Mutational analysis of a minibinder against the flagellar export chaperone FliS

The target is FliS from Planctomycetaceae, a member of a chaperone family that binds flagellin before its export. The site is a largely helical surface with hydrophobic patches bordered by polar and charged residues.

Target sequence: MYENEYLETQVMTAPGPQLHLMVVDGSIRFARQGKLALQEKDFELSHECLNRSREFLSEMISGLNPEVAPEMVGSLKQLFAYIYRELALADIDHQPEHIDKAIQVLEKHRAAWVELIEQLPAQFMQKNEAPTDWQS

Starting minibinder, 79 residues: MSRRERRRLQRRIARRAARRWRRAMRRIARMRRRGAPEEEVFDAFILAATAAAAGYILGGAFSDEQEEPARRTVLRLGA

Folding the sequences together gives this model.
Amino acid sequence: MYENEYLETQVMTAPGPQLHLMVVDGSIRFARQGKLALQEKDFELSHECLNRSREFLSEMISGLNPEVAPEMVGSLKQLFAYIYRELALADIDHQPEHIDKAIQVLEKHRAAWVELIEQLPAQFMQKNEAPTDWQS
Amino acid sequence: MSRRERRRLQRRIARRAARRWRRAMRRIARMRRRGAPEEEVFDAFILAATAAAAGYILGGAFSDEQEEPARRTVLRLGA
């Protein structure tokens, strides 16, 4: 109960890059829980977990802005939709291999995102100057 | 940083990510023409799209308007 209040403050104040990491982590966490439930043949729990994992993926997809790079946004949507589809297939045919495929891609995306976040604070350090290049 | 400056930086980052993504897609097309195993082609696509996605997302694909629904989802589902 009191941890929900600390989580709420953390989520409501998180900058966008950290918020995206939270969304990715949520998807991975529920995908893993869904896999464990599926391996134990608890199909109702597996369905609930996989469904929650897919809700985080829906946020990733709906968050993409197509105005600047529509072809690249399309490929990004395809990547996230692939993960979504694998989680749905695991829910349908009860084969945990689909969850493994989804987690593999999510973890690769997460690792790249973490590396970029670590560079981003140095890039966006606004000690009285606006950054003009996020790699400097 | 002003909202205008943030949007200009975001567009610049997104355009750089799009260029890198196009190069990666051309490389993948060459792999397919040379008969690379489909699994290797797919793995290359995951890596290319993931790296481009990370660059694009940092460049502002998630606007302030899009962050509020994401915050609500995180709180509702418990991350």

All structures and effects described here come from computational prediction, and none has been confirmed by experiment. The binder meets FliS mainly through its second and third helices. Each mutant is made from, and compared with, the best design so far, called the incumbent.

Ala79→Glu changes the binder's C-terminal residue, which rests on target Phe56. The mutation is expected to hurt. No reliable bound arrangement emerges, so the cause is uncertain, but a carboxylate is probably a poor partner for this aromatic surface.

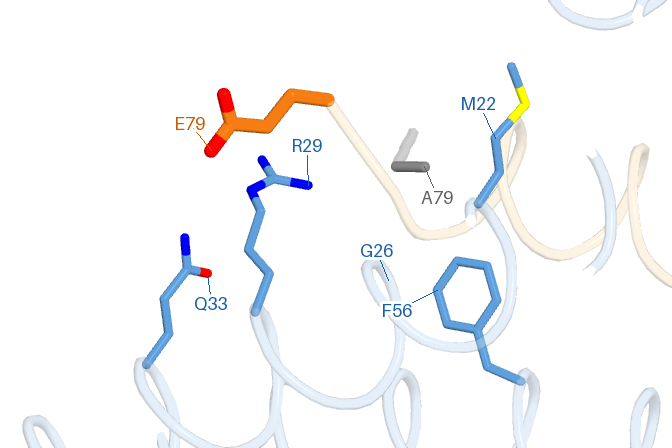
Ala79→Glu is overlaid on the earlier pose near target Arg29 and Phe56, with the old side chain gray, the new one orange and target residues blue. Only one of the repeated predictions is pictured each time, with dashes for its possible hydrogen bonds; the text counts only contacts that most of the models share.

Ile46→Phe replaces a helix 2 side chain that lies against target Val105. This change is also expected to hurt. The binder can no longer be placed with confidence, perhaps because the rigid ring needs more room than isoleucine.

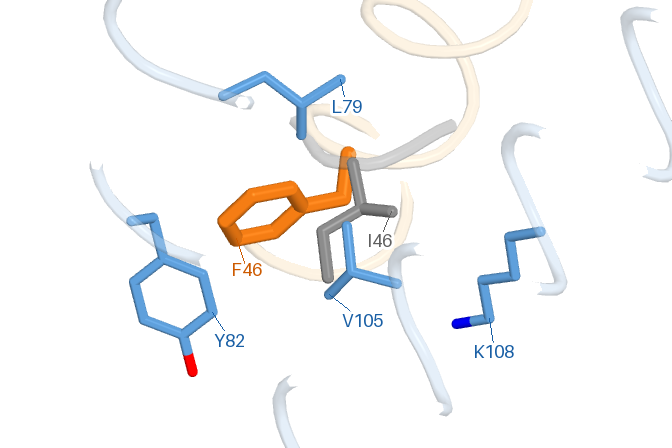
Ile46→Phe is shown with target Leu79, Tyr82, Val105 and Lys108.

Ile57→Val shortens a helix 2 residue that contacts target His20 and Trp113. Little change is expected, and the incumbent stays. Valine keeps target Trp113 and exchanges His20 for Gly16 and Pro17, apparently an even trade.

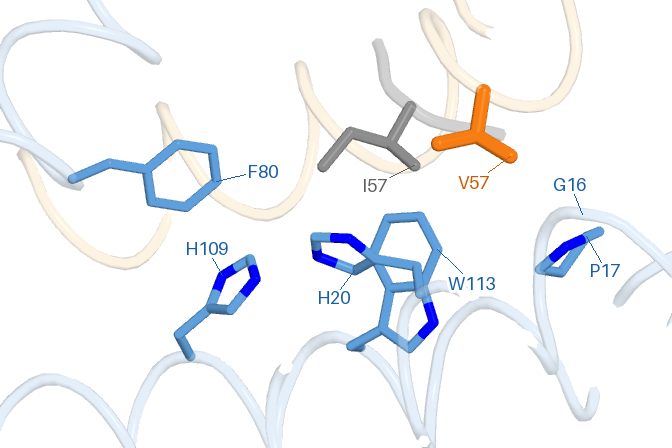
Ile57→Val appears among target Gly16, Pro17, His20 and Trp113.

Ala52→Phe + Arg71→Ile alters two helices. Ala52 in helix 2 only grazes target Met72, whereas Arg71 in helix 3 hydrogen-bonds to the target backbone at Val11 and Ala14 and lies against Val11, Met12 and Leu19. The pair is expected to hurt greatly. The complex is too uncertain for contacts to be assigned. Isoleucine cannot make arginine's side-chain hydrogen bonds and phenylalanine may crowd the interface, but the effects cannot be separated.

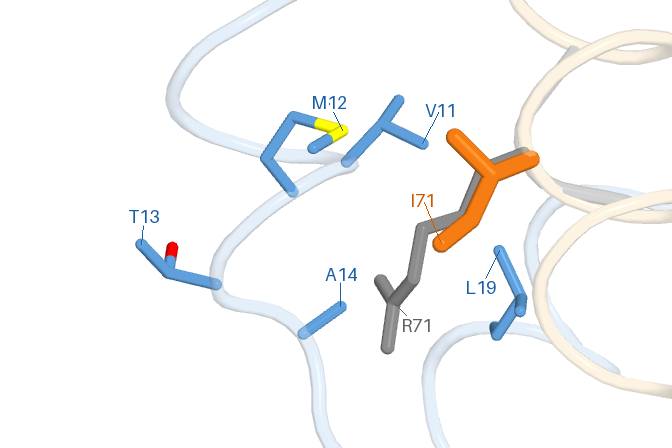
Arg71→Ile is shown beside target Val11, Met12, Ala14 and Leu19.

Thr50→Tyr enlarges a helix 2 residue that sits against target His109. It is expected to hurt, and threonine is retained. The mutant has no dependable placement on FliS; a phenol ring may simply be too large for this spot.

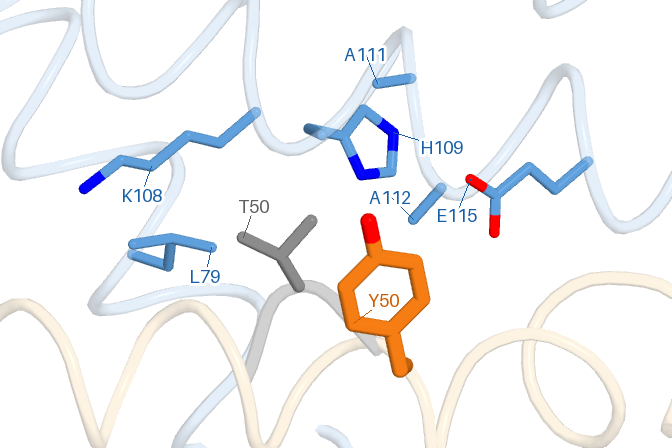
Thr50→Tyr is overlaid on the earlier pose near target Lys108, His109 and Ala112.

Ala53→Leu extends a helix 2 side chain whose methyl group meets target Leu76. The mutation is expected to help greatly, and this mutant becomes the incumbent. Leucine keeps that contact and reaches target His20, Phe80 and Trp113, which suggests that it fills a pocket alanine leaves mostly empty. Elsewhere, binder Ile46, Ile57 and Val74 gain contacts with target His109, Gly16 and Met22, respectively, while binder Gln66 eases away from target Gly63.

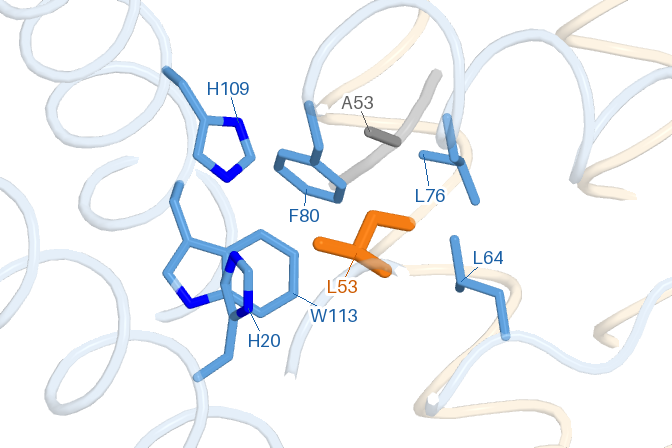
Ala53→Leu is surrounded by target His20, Leu76, Phe80 and Trp113.

In helix 1, Trp21→Phe reduces a ring system that spans target Glu71, Met72 and Ser75. The smaller ring is expected to help and is carried forward. Phenylalanine retains target Met72 and Ser75 and gives up Glu71. It may fit this patch more easily, although no new contact explains the gain.

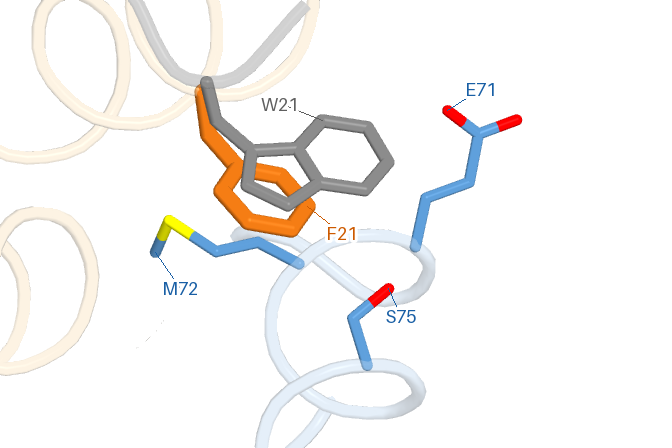
Trp21→Phe is shown with target Glu71, Met72 and Ser75.

Ala54→Thr + Leu58→Val changes successive turns of helix 2, where Ala54 touches target Trp113 and Leu58 touches target Leu120 and Phe124. Together the mutations are expected to hurt. Both positions keep their partners, and binder Tyr56 adds packing against target Asn65, so the contacts do not account for the result. One possibility is that the β-branched side chains, which suit helices less well, destabilize this segment.

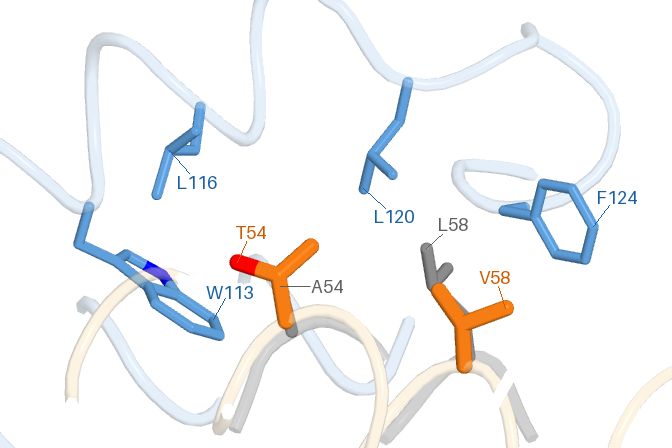
Ala54→Thr + Leu58→Val appears with target Trp113, Leu116, Leu120 and Phe124.

Gln66→Glu puts a negative charge on a helix 3 residue that only brushes target Gly63 and Asn65. This is expected to hurt. Glutamate finds no stable partner. Although binder Arg72 gains a salt bridge to target Glu59, binder Ala70 loses its backbone hydrogen bond to that residue, and binder Arg71 loses its hydrogen bond and packing with target Val11. The charge may therefore shift how helix 3 sits.

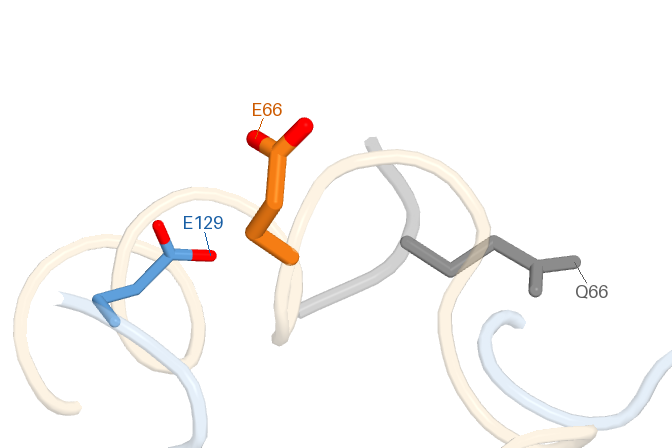
Gln66→Glu is shown with target Glu129, the old binder being overlaid on the new pose.

Leu75→Ala trims a helix 3 side chain that covers target Glu8, Val11 and Met12. The expected effect is neutral, so leucine remains. Alanine hardly reaches those residues, and binder Ala70 loses its hydrogen bond to target Glu59. New contacts from binder Val74 to target Val23 and Phe56 may compensate.

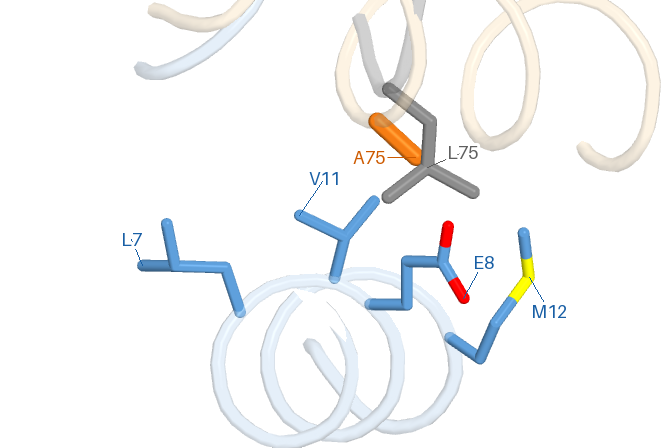
Leu75→Ala is drawn with target Leu7, Glu8, Val11 and Met12.

Phe42→Met substitutes a flexible chain for a helix 2 ring resting on target Tyr82 and Val105. It is expected neither to help nor to hurt, and is not adopted. Methionine touches the same residues, suggesting that hydrophobic bulk matters more here than aromaticity.

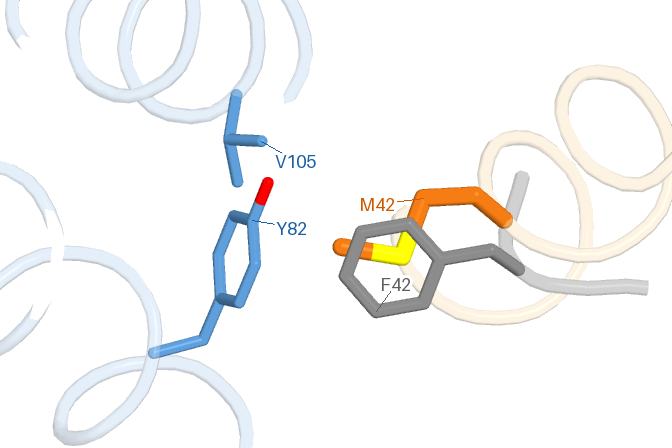
Phe42→Met is shown beside target Tyr82 and Val105.

Pro69→Ser replaces a helix 3 proline in marginal contact with target Glu59. Serine is expected to help, and the mutant takes over as incumbent. The new residue hydrogen-bonds to target Glu59, binder Leu9 and Ile13 gain contact with target Phe124, and binder Glu67 parts from target Leu19. The added bond is a plausible cause, as is relief of proline's constraint on the helix.

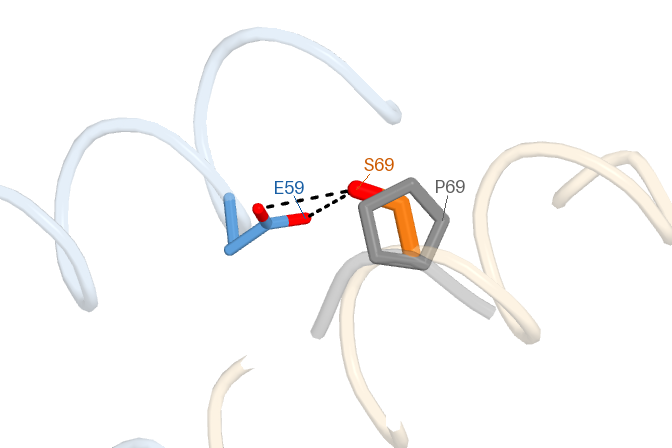
Pro69→Ser appears next to target Glu59.

Phe21→Ile + Gln66→Glu affects helices 1 and 3. Phe21 lies on target Met72 and Ser75, while Gln66 now hydrogen-bonds to target Ser62 and the backbone of Gly63. The combination is expected to hurt. Isoleucine keeps only target Met72, and glutamate touches target Gly63 without either hydrogen bond. Binder Leu9 and Ile13 also leave target Phe124, though contacts form elsewhere with target Glu71, Gln78 and Leu79. Given its earlier result alone, the glutamate probably contributes; the isoleucine's share is unknown.

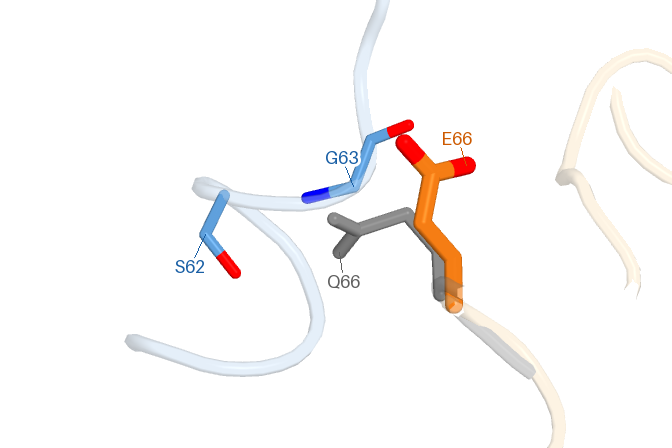
Gln66→Glu is drawn with target Ser62 and Gly63.

Ala54→Leu + Phe62→Ile pairs a helix 2 position touching target Trp113 with a loop position touching target Gly63. The pair is expected to help, and both mutations enter the incumbent. Leucine reaches target Pro17, Leu116 and Leu120 as well as Trp113, while isoleucine stays on target Gly63. Binder Gln66 and Glu67 add packing against target Ser62 and Leu19, respectively. Fuller coverage of the hydrophobic patch is a reasonable explanation, but neither mutation is tested alone.

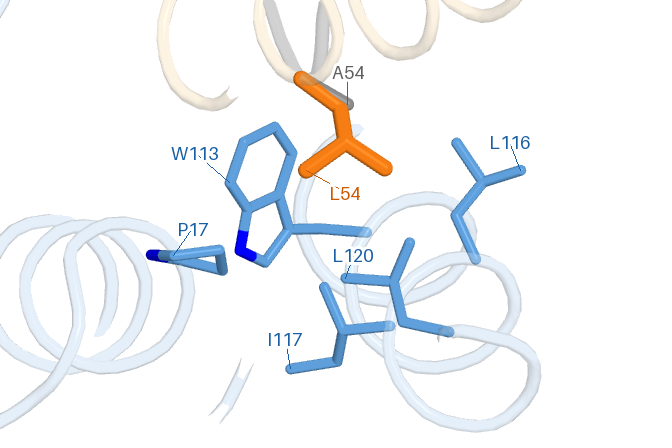
Ala54→Leu is shown among target Pro17, Trp113, Leu116 and Leu120.

Ala51→Asp introduces a charge at a helix 2 position that scarcely reaches target Leu116. No appreciable change is expected, and alanine is kept. Aspartate remains just as peripheral, and binder Ala61 loses contact with target Val68. The carboxylate can probably stay in solvent at little cost.

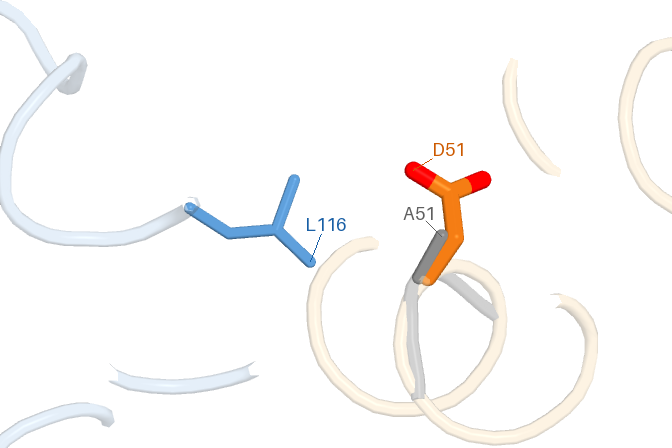
Ala51→Asp appears beside target Leu116.

Leu53→Asn places a polar amide where leucine contacts target His20, Leu76, Phe80 and Trp113. The mutation is expected to make little difference, and the incumbent stands. Asparagine hydrogen-bonds to target His20 and still meets the other residues. Its similar size and new bond may offset the cost of burying a polar group, implying that occupying this pocket matters more than strict hydrophobicity.

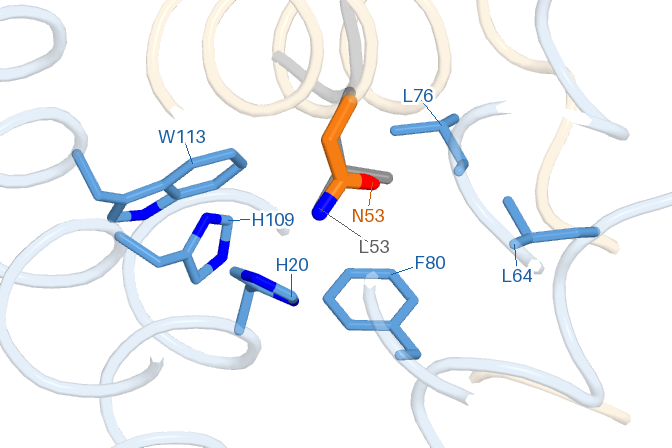
Leu53→Asn is shown with target His20, Leu76, Phe80 and Trp113.

The best design overall carries Trp21→Phe + Ala53→Leu + Ala54→Leu + Phe62→Ile + Pro69→Ser. Together these mutations are expected to help greatly relative to the start, and the interface is predicted with confidence.

Final sequence: MSRRERRRLQRRIARRAARRFRRAMRRIARMRRRGAPEEEVFDAFILAATAALLGYILGGAISDEQEESARRTVLRLGA

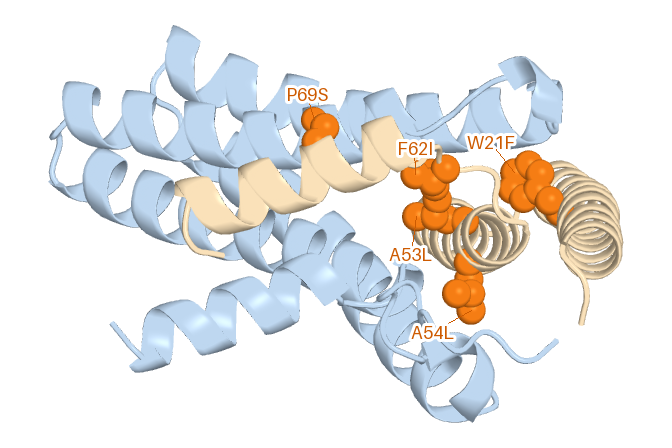
The final complex is shown with the target pale blue, the binder pale orange and the side chains that differ from the start as orange spheres.

The predictions favor a binder whose helix 2 fills the mostly hydrophobic surface around target His20, Leu76, Phe80 and Trp113. The clearest preference is for a medium-sized side chain at binder position 53, either leucine or a hydrogen-bonding asparagine, over alanine. Binder Leu54, favored together with Ile62, extends this core alongside Tyr56, Ile57 and Leu58. In helix 1, phenylalanine is preferred to tryptophan at position 21.

Along helix 3, the favored design pairs polar groups with the target: binder Gln66 with target Ser62, binder Ser69 and Thr73 with target Glu59, and binder Arg71 with the target backbone at Val11 and Ala14. The binder tolerates methionine at 42, aspartate at 51, valine at 57 and alanine at 75, each without predicted gain. The predictions disfavor glutamate at 66 or 79 and the aromatic replacements at 46 and 50. They also disfavor Thr54 with Val58 and, most strongly, Phe52 with Ile71, though these are assessed only as pairs.